Recognition of CheW by a small helical binder

Target, chemotaxis protein CheW: MELVGFRLEGEEFGVPIRDVREIIRMQEVTRVPHAPDFVEGVINLRGQIVPIIDLRRRLGMSPKESDRDTRIVIVELDGELAGFVVDSVTEVLRVLEDQIEPPPDMVVKQDYITGVGKLEDRLLILLDLCKVLSKEEQGKRRMVEEGEASEGLEVPKAPEEELCRMDRS

Starting minibinder, 66 residues: SFFRFFQDFIKAMEELVKNIGGDDKEEAWRIFVELARDLADEFSEEYQDEFIEDNYETFLKLLRAQ

Predicted structure:
Amino acid sequence: MELVGFRLEGEEFGVPIRDVREIIRMQEVTRVPHAPDFVEGVINLRGQIVPIIDLRRRLGMSPKESDRDTRIVIVELDGELAGFVVDSVTEVLRVLEDQIEPPPDMVVKQDYITGVGKLEDRLLILLDLCKVLSKEEQGKRRMVEEGEASEGLEVPKAPEEELCRMDRS
Amino acid sequence: SFFRFFQDFIKAMEELVKNIGGDDKEEAWRIFVELARDLADEFSEEYQDEFIEDNYETFLKLLRAQ
């Protein structure tokens, strides 16, 4: 299995190279009001409007300011492009099936982690980006300004549905 | 999920921007509004209206093919 490796907060992650269309440097994004709070915004990538996801925030990690190592990993998931902001891209890795173990029990409830690749003396956390995007939105949608001042009213949300086809490839 | 709604919204905007061809911005906006309401039908009408109104500037920026 060939993976694109990248770092978030000192941990290394991998995604299938077949899902990756390109890797670009961080650039200015167009903010989209009411977007999920893990969405930085969108970019125009050669005529396609691509949402840019703050992967640290999506995974519940501490935020980080972009720097010269920051990259956007552009992937295609179910025919649609998305960009994921990562701290840095490491390398393309070849991981054999016997080097992949199931996720530990403590993380098995995170259905977007599909396994752990054992590379010599380091671990690579394997992600299913379709499931990352489809997991339940958490945190506060900034209190979703429904105009209420006291408490956020009930927040309507799109139901979670199985919509990604990439998990079969 | 809320992100899937957002993806559909972005895709709708992209298709409108590509298909306007400079013909009729008001027609494109009208179609966008109807499409956005259909995508957001699980949300309150107040939220739908705010979402659409607040994204007018975003729509204009994307329409200019920035």

The site on CheW combines a loop running from Thr30 to Val39 with strands that carry Val42, Ile49, Pro51, Ile53 and Glu80 to Ala82. Leu133 and Arg142 contribute from helices. Much of this surface is nonpolar, with polar side chains and backbone groups among the hydrocarbon. Every structure and outcome described here is computed, and none is measured.

Each candidate is made from the template, the best design so far, and compared with it. Edits always belong to the binder. The first template is the starting design, which has no reliably modelled position on CheW.

The first candidate combines Phe2→Leu with Thr58→Tyr and ranks worse. It shrinks a nonpolar side chain in helix 1 and adds a ring in helix 3. With neither design reliably placed, contacts cannot explain the difference.

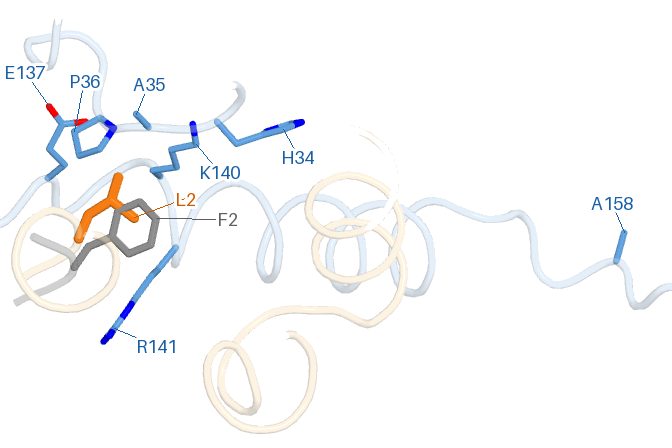
Phe2→Leu near CheW His34, Ala35 and Pro36, with the old side chain gray, the new one orange and target residues blue. Only one of the repeated predictions is pictured each time, with dashes for its possible hydrogen bonds; the discussion ignores those that don't recur across predictions.

Phe3→Thr with Thr58→Gln is predicted to bind worse. Helix 1 trades an aromatic ring for a small polar group, and helix 3 gains an amide. The binding mode remains undefined.

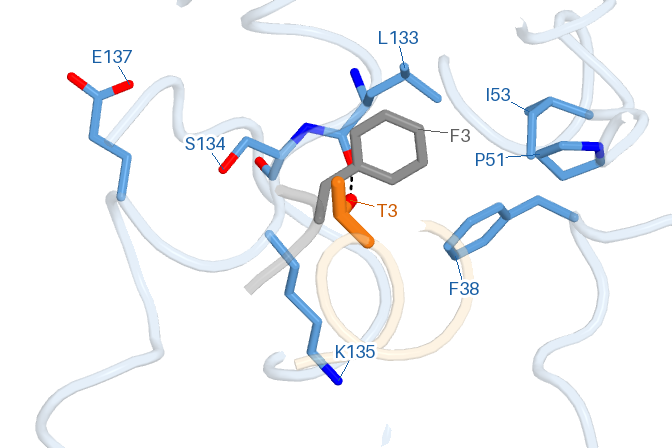
Phe3→Thr with CheW Phe38, Pro51, Ile53 and Leu133.

With Phe6→Asn and Leu62→Trp, the modelled interaction gets weaker. Helix 1 loses nonpolar surface while helix 3 gains bulk, and again there are no dependable contacts to interpret.

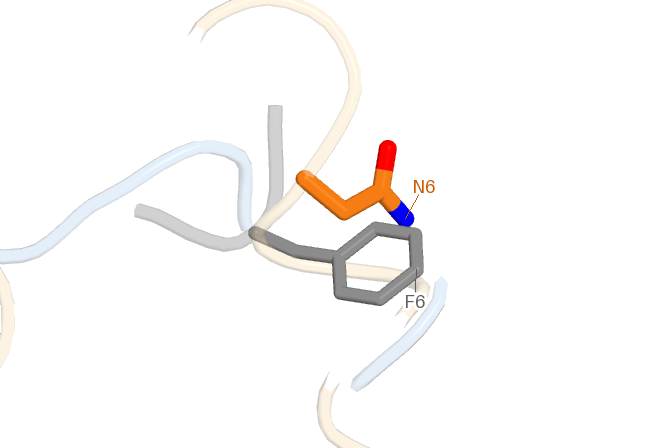
Phe6→Asn, with the old binder overlaid on the new pose and no CheW residue near enough to draw.

Glu42→Val with Leu62→Trp is predicted to be damaging. The tryptophan now accompanies the removal of a loop charge. It is common to two unfavorable candidates, but neither isolates its effect.

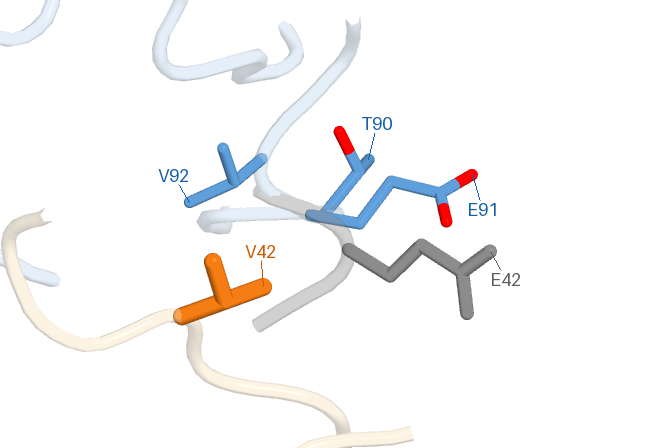
Glu42→Val with CheW Thr90, Glu91 and Val92, the old binder overlaid on the new pose.

Phe6→Gln with Glu14→Lys ranks worse. One edit makes helix 1 more polar and the other reverses a charge on it. The binder still finds no definite seat.

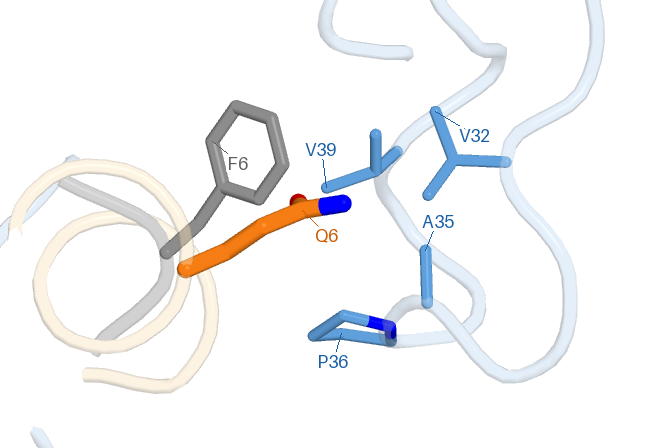
Phe6→Gln with CheW Val32, Ala35, Pro36 and Val39, the old binder overlaid on the new pose.

Phe5→Met with Phe43→Met is predicted to destabilize the complex. Flexible chains replace rigid rings in helix 1 and a loop, but the placement is too uncertain to reveal a cause. The starting design remains the template.

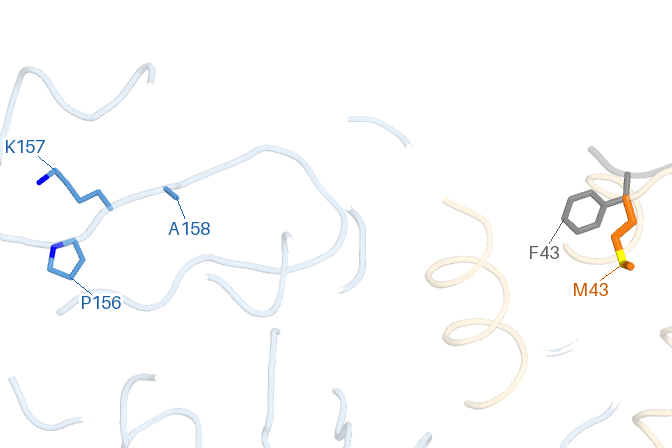
Phe43→Met with CheW Pro156, Lys157 and Ala158.

Gln7→Trp is predicted to be advantageous. Where the glutamine had no assignable partners, the tryptophan in helix 1 packs against CheW Pro51, Glu80 and Ala82, and the binder takes up a defined position. A broad, rigid indole can cover a proline ring and neighboring hydrocarbon together, which plausibly anchors the helix on these strands. This candidate becomes the template.

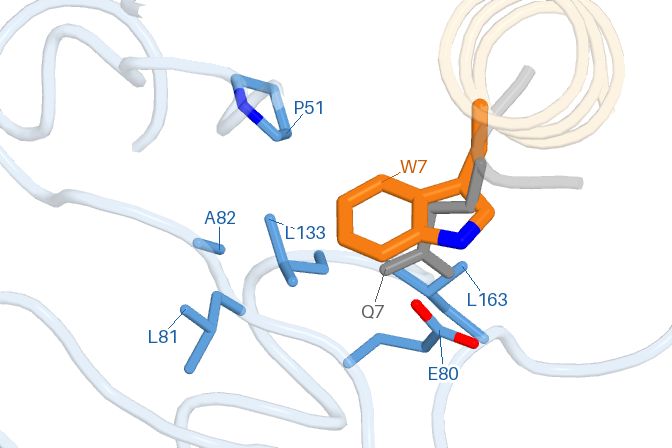
Gln7→Trp with CheW Pro51, Glu80, Leu81 and Ala82.

Phe9→His with Tyr47→Phe ranks worse. In the template, Phe9 of helix 1 only grazes CheW Val32, while Tyr47 of helix 3 rests against His34. The edits make the first ring more polar and strip the hydroxyl from the second. The placement becomes uncertain, and either could be responsible.

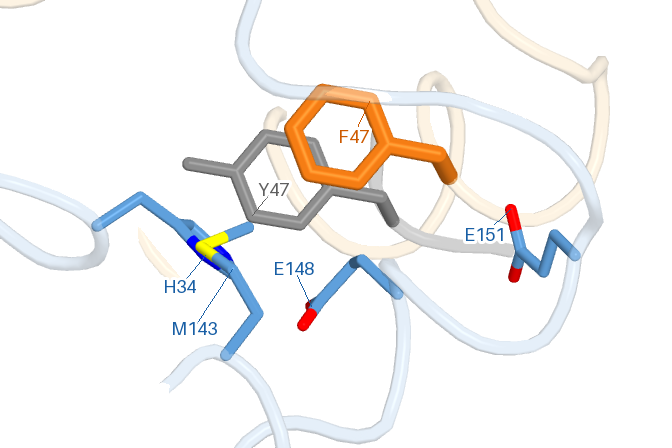
Tyr47→Phe with CheW His34, Met143 and Glu148.

Phe3→Met with Glu42→Met is predicted to bind worse. Phe3 lies against a nonpolar patch formed by CheW Pro36, Phe38, Val39 and Leu133, whereas Glu42 has no persistent partner. The candidate has no dependable binding mode, so the contributions of the two methionines cannot be told apart.

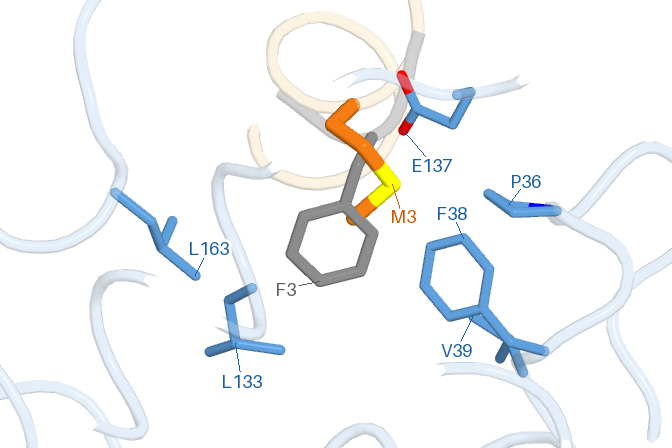
Phe3→Met with CheW Pro36, Phe38, Val39 and Leu133, the variant overlaid on the earlier pose.

Phe2→Trp with Phe43→Leu makes the modelled interaction weaker. Phe2 packs against CheW His34 and Pro36. The tryptophan keeps Pro36, reaches Lys140 and donates a hydrogen bond to the His34 backbone, while its own backbone hydrogen-bonds to Glu137. Leu43 brushes Met143, where Phe43 had no lasting contact. These gains do not explain the outcome, and they show that a richer set of contacts need not rank better.

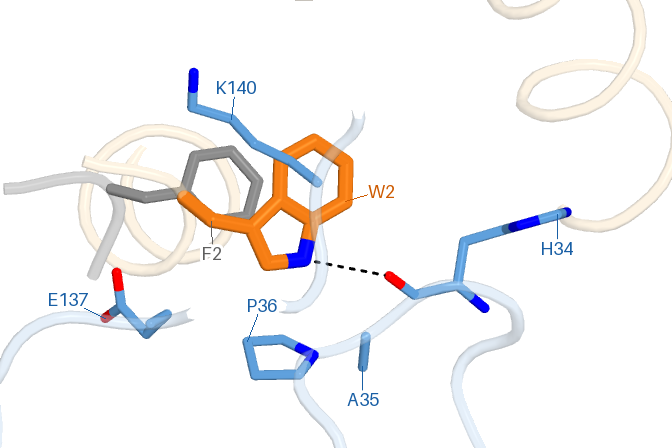
Phe2→Trp with CheW His34, Pro36, Glu137 and Lys140.

Glu14→Asp with Glu42→Ile is predicted to be severely damaging. Glu14 of helix 1 lies along CheW Gln48 and Ile49. Aspartate keeps the charge but is a methylene shorter, so it may lack the reach. The defined placement disappears, although the loop edit could share the blame.

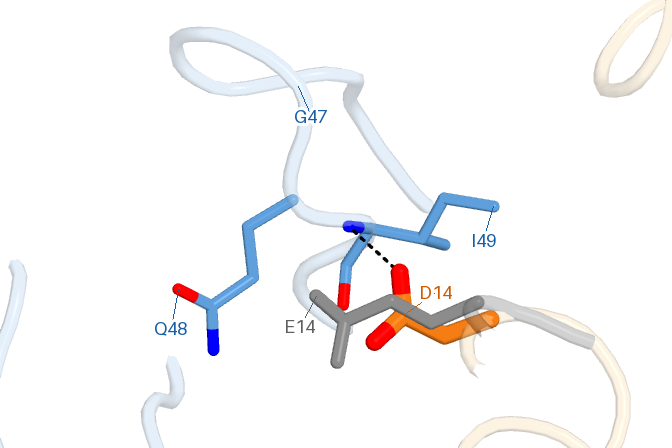
Glu14→Asp with CheW Gly47, Gln48 and Ile49.

Phe3→Lys alone is predicted to bind far worse. The ring's packing against CheW Pro36, Phe38, Val39 and Leu133 gives way to an unsettled model. The likely reason is that lysine brings a charge to a nonpolar patch, which offers little compensation for the water that the charge must shed.

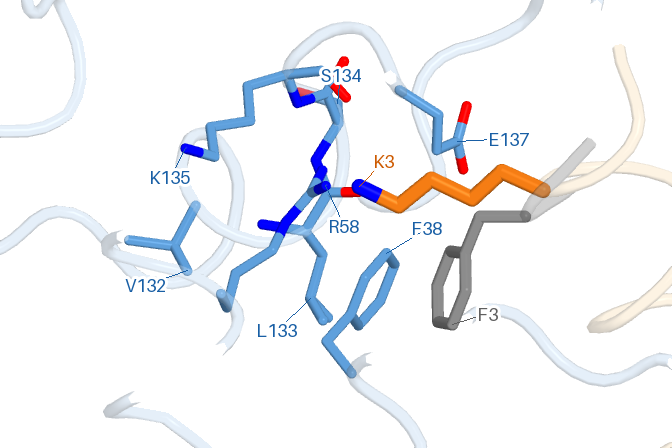
Phe3→Lys with CheW Phe38, Val132 and Leu133, the variant overlaid on the earlier pose.

Glu14→Met with Asn55→Tyr ranks far worse. Methionine offers length without the carboxylate beside CheW Gln48 and Ile49. Tyrosine displaces a compact amide in helix 3 that packs against Pro33 and hydrogen-bonds to its backbone. Either loss of polar chemistry might explain why the binder no longer settles in place.

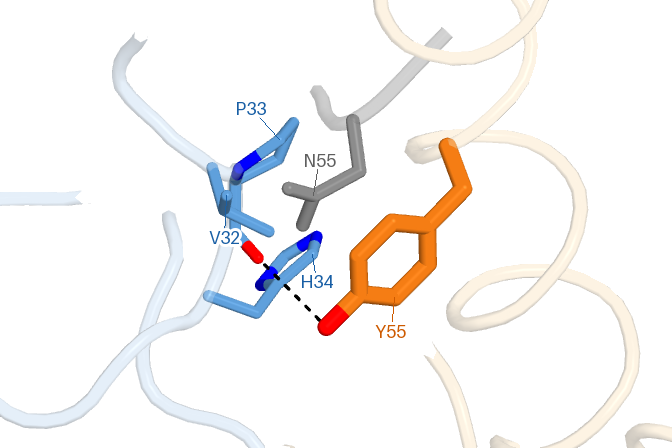
Asn55→Tyr with CheW Val32, Pro33 and His34.

Ser1→Arg is predicted to destabilize the complex. The terminal serine has no regular partner on CheW, yet the long, charged replacement leaves the whole placement in doubt. The contacts give no reason for this.

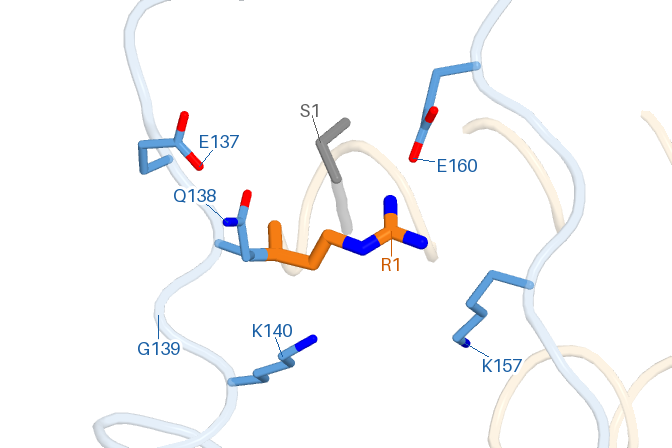
Ser1→Arg with CheW Glu137, Gln138, Lys140 and Glu160.

With Glu14→Ile and Ala65→Leu, the modelled interaction gets much weaker. A branched hydrocarbon replaces the glutamate beside CheW Gln48 and Ile49, and leucine enlarges a helix 3 residue that just reaches Asn44. No reliable contacts remain. Position 14 may need a long polar side chain, but it has never been changed alone.

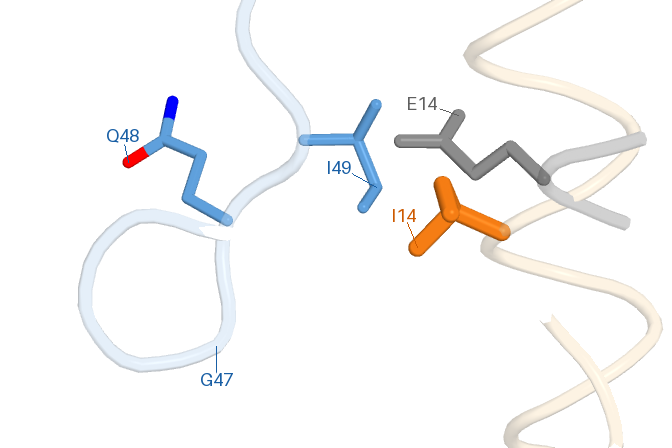
Glu14→Ile with CheW Gly47, Gln48 and Ile49.

Ser1→Arg with Phe3→Tyr ranks worse, and its placement is uncertain. Tyrosine adds a hydroxyl to the ring that occupies the nonpolar patch around CheW Phe38 and Leu133. Since the arginine is unfavorable by itself, this says little about the hydroxyl.

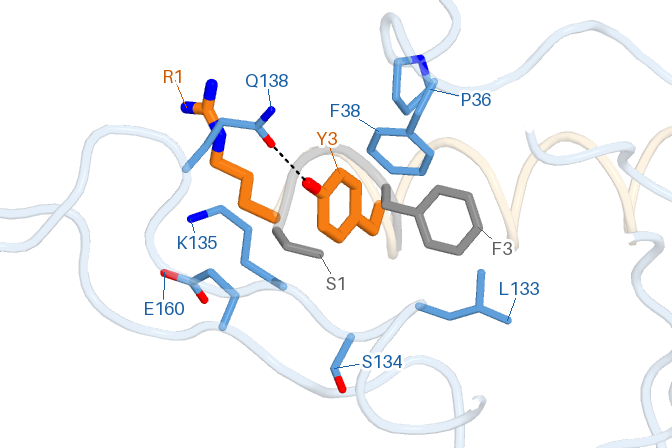
Phe3→Tyr and Ser1→Arg with CheW Pro36, Phe38, Leu133 and Gln138.

Ser44→Asn is predicted to be strongly damaging. This loop serine makes no sustained contact with CheW, yet the neutral amide leaves the binder without a clear position. The contacts do not account for so large an effect. The design carrying only Gln7→Trp is still the template.

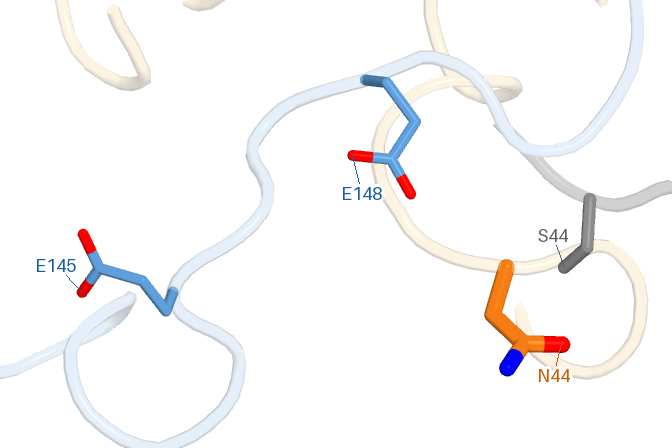
Ser44→Asn with CheW Glu145 and Glu148.

Phe3→Met with Ala28→Leu is predicted to bind far better, and becomes the template. The binder shifts on CheW. Position 3 leaves Pro36, Phe38 and Val39, keeps Leu133, and now packs against Pro51 and Ile53, a nonpolar surface to which flexible methionine can plausibly mold itself. Binder Phe2 gives up His34 and gains Val39, Phe6 exchanges Ala35 and Pro36 for Val42, and Trp7 gains a hydrogen bond to the Leu81 backbone.

Like the alanine before it, Leu28 in helix 2 has no lasting contact with CheW, so any influence is probably through the binder's own packing. Because Phe3→Met ranked worse alongside Glu42→Met, the credit belongs to the present pair and cannot go to methionine alone.

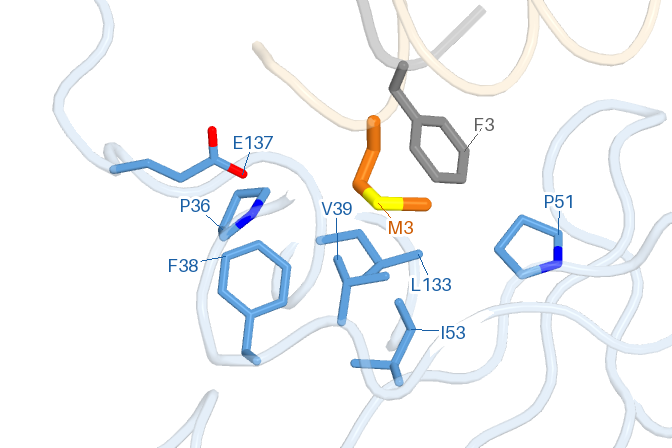
Phe3→Met with CheW Pro36, Phe38, Val39, Pro51, Ile53 and Leu133.

Phe6→Leu with Ser44→Asp is predicted to stabilize the complex, and both edits are kept. The binder shifts again. Phe6 touched CheW Val32, Val42 and Pro51, and the smaller leucine retains only Pro51. Asp44 forms a salt bridge with Arg142, where serine had no steady partner. Asparagine is similar in size but lacks the charge, which suggests that the carboxylate matters. However, asparagine was tried on an earlier template, and the leucine may also help helix 1 settle.

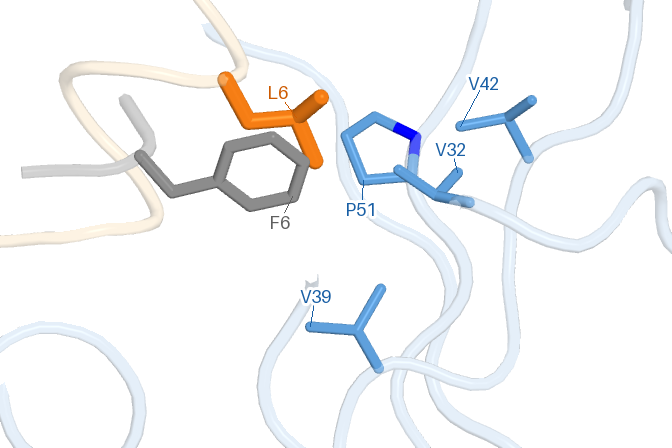
Phe6→Leu with CheW Val32, Val39, Val42 and Pro51.

The best design overall carries Phe3→Met, Phe6→Leu, Gln7→Trp, Ala28→Leu and Ser44→Asp. It ranks far better than the start and has a confidently modelled interface.

Final sequence: SFMRFLWDFIKAMEELVKNIGGDDKEELWRIFVELARDLADEFDEEYQDEFIEDNYETFLKLLRAQ

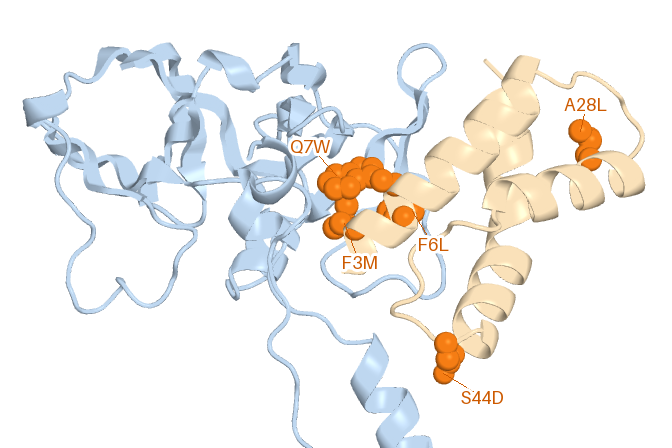
The final complex, with CheW pale blue, the binder pale orange and side chains that differ from the start as orange spheres.

The predictions favor a binder whose first helix covers the nonpolar surface around CheW Pro51. Met3, Leu6, Trp7 and Ile10 all meet that proline, with Met3 extending to Ile53 and Leu133, and Ile10 to Ile49. Position 7 is best served, among the residues seen, by tryptophan, which combines broad packing with a hydrogen bond to the Leu81 backbone. Phe2 covers CheW Ala35, Pro36 and Val39. From helix 3, Phe51 meets Val32, Phe59 spans Val32, Val42 and Ile49, and Leu62 and Leu63 close over Ile49.

Around this hydrophobic center, the models favor polar groups with specific partners. Binder Lys11 pairs with CheW Glu80, and Asp44 with Arg142. Glu14, Tyr47 and Asn55 hydrogen-bond to the backbones of Ile49, His34 and Pro33 respectively, while Asp54 bonds to His34 and the backbone of Leu62 to Asn44. Several of these binder residues were never varied, so their roles rest on the modelled structure.

The clearest edits to avoid, by prediction, are lysine at position 3, arginine at position 1 and asparagine at position 44. Replacing Glu14, Tyr47 or Asn55, or enlarging Phe2, is also unfavorable, though the evidence comes only from paired edits. Leucine at position 28 is worth keeping together with Met3, even though it lies outside the modelled interface.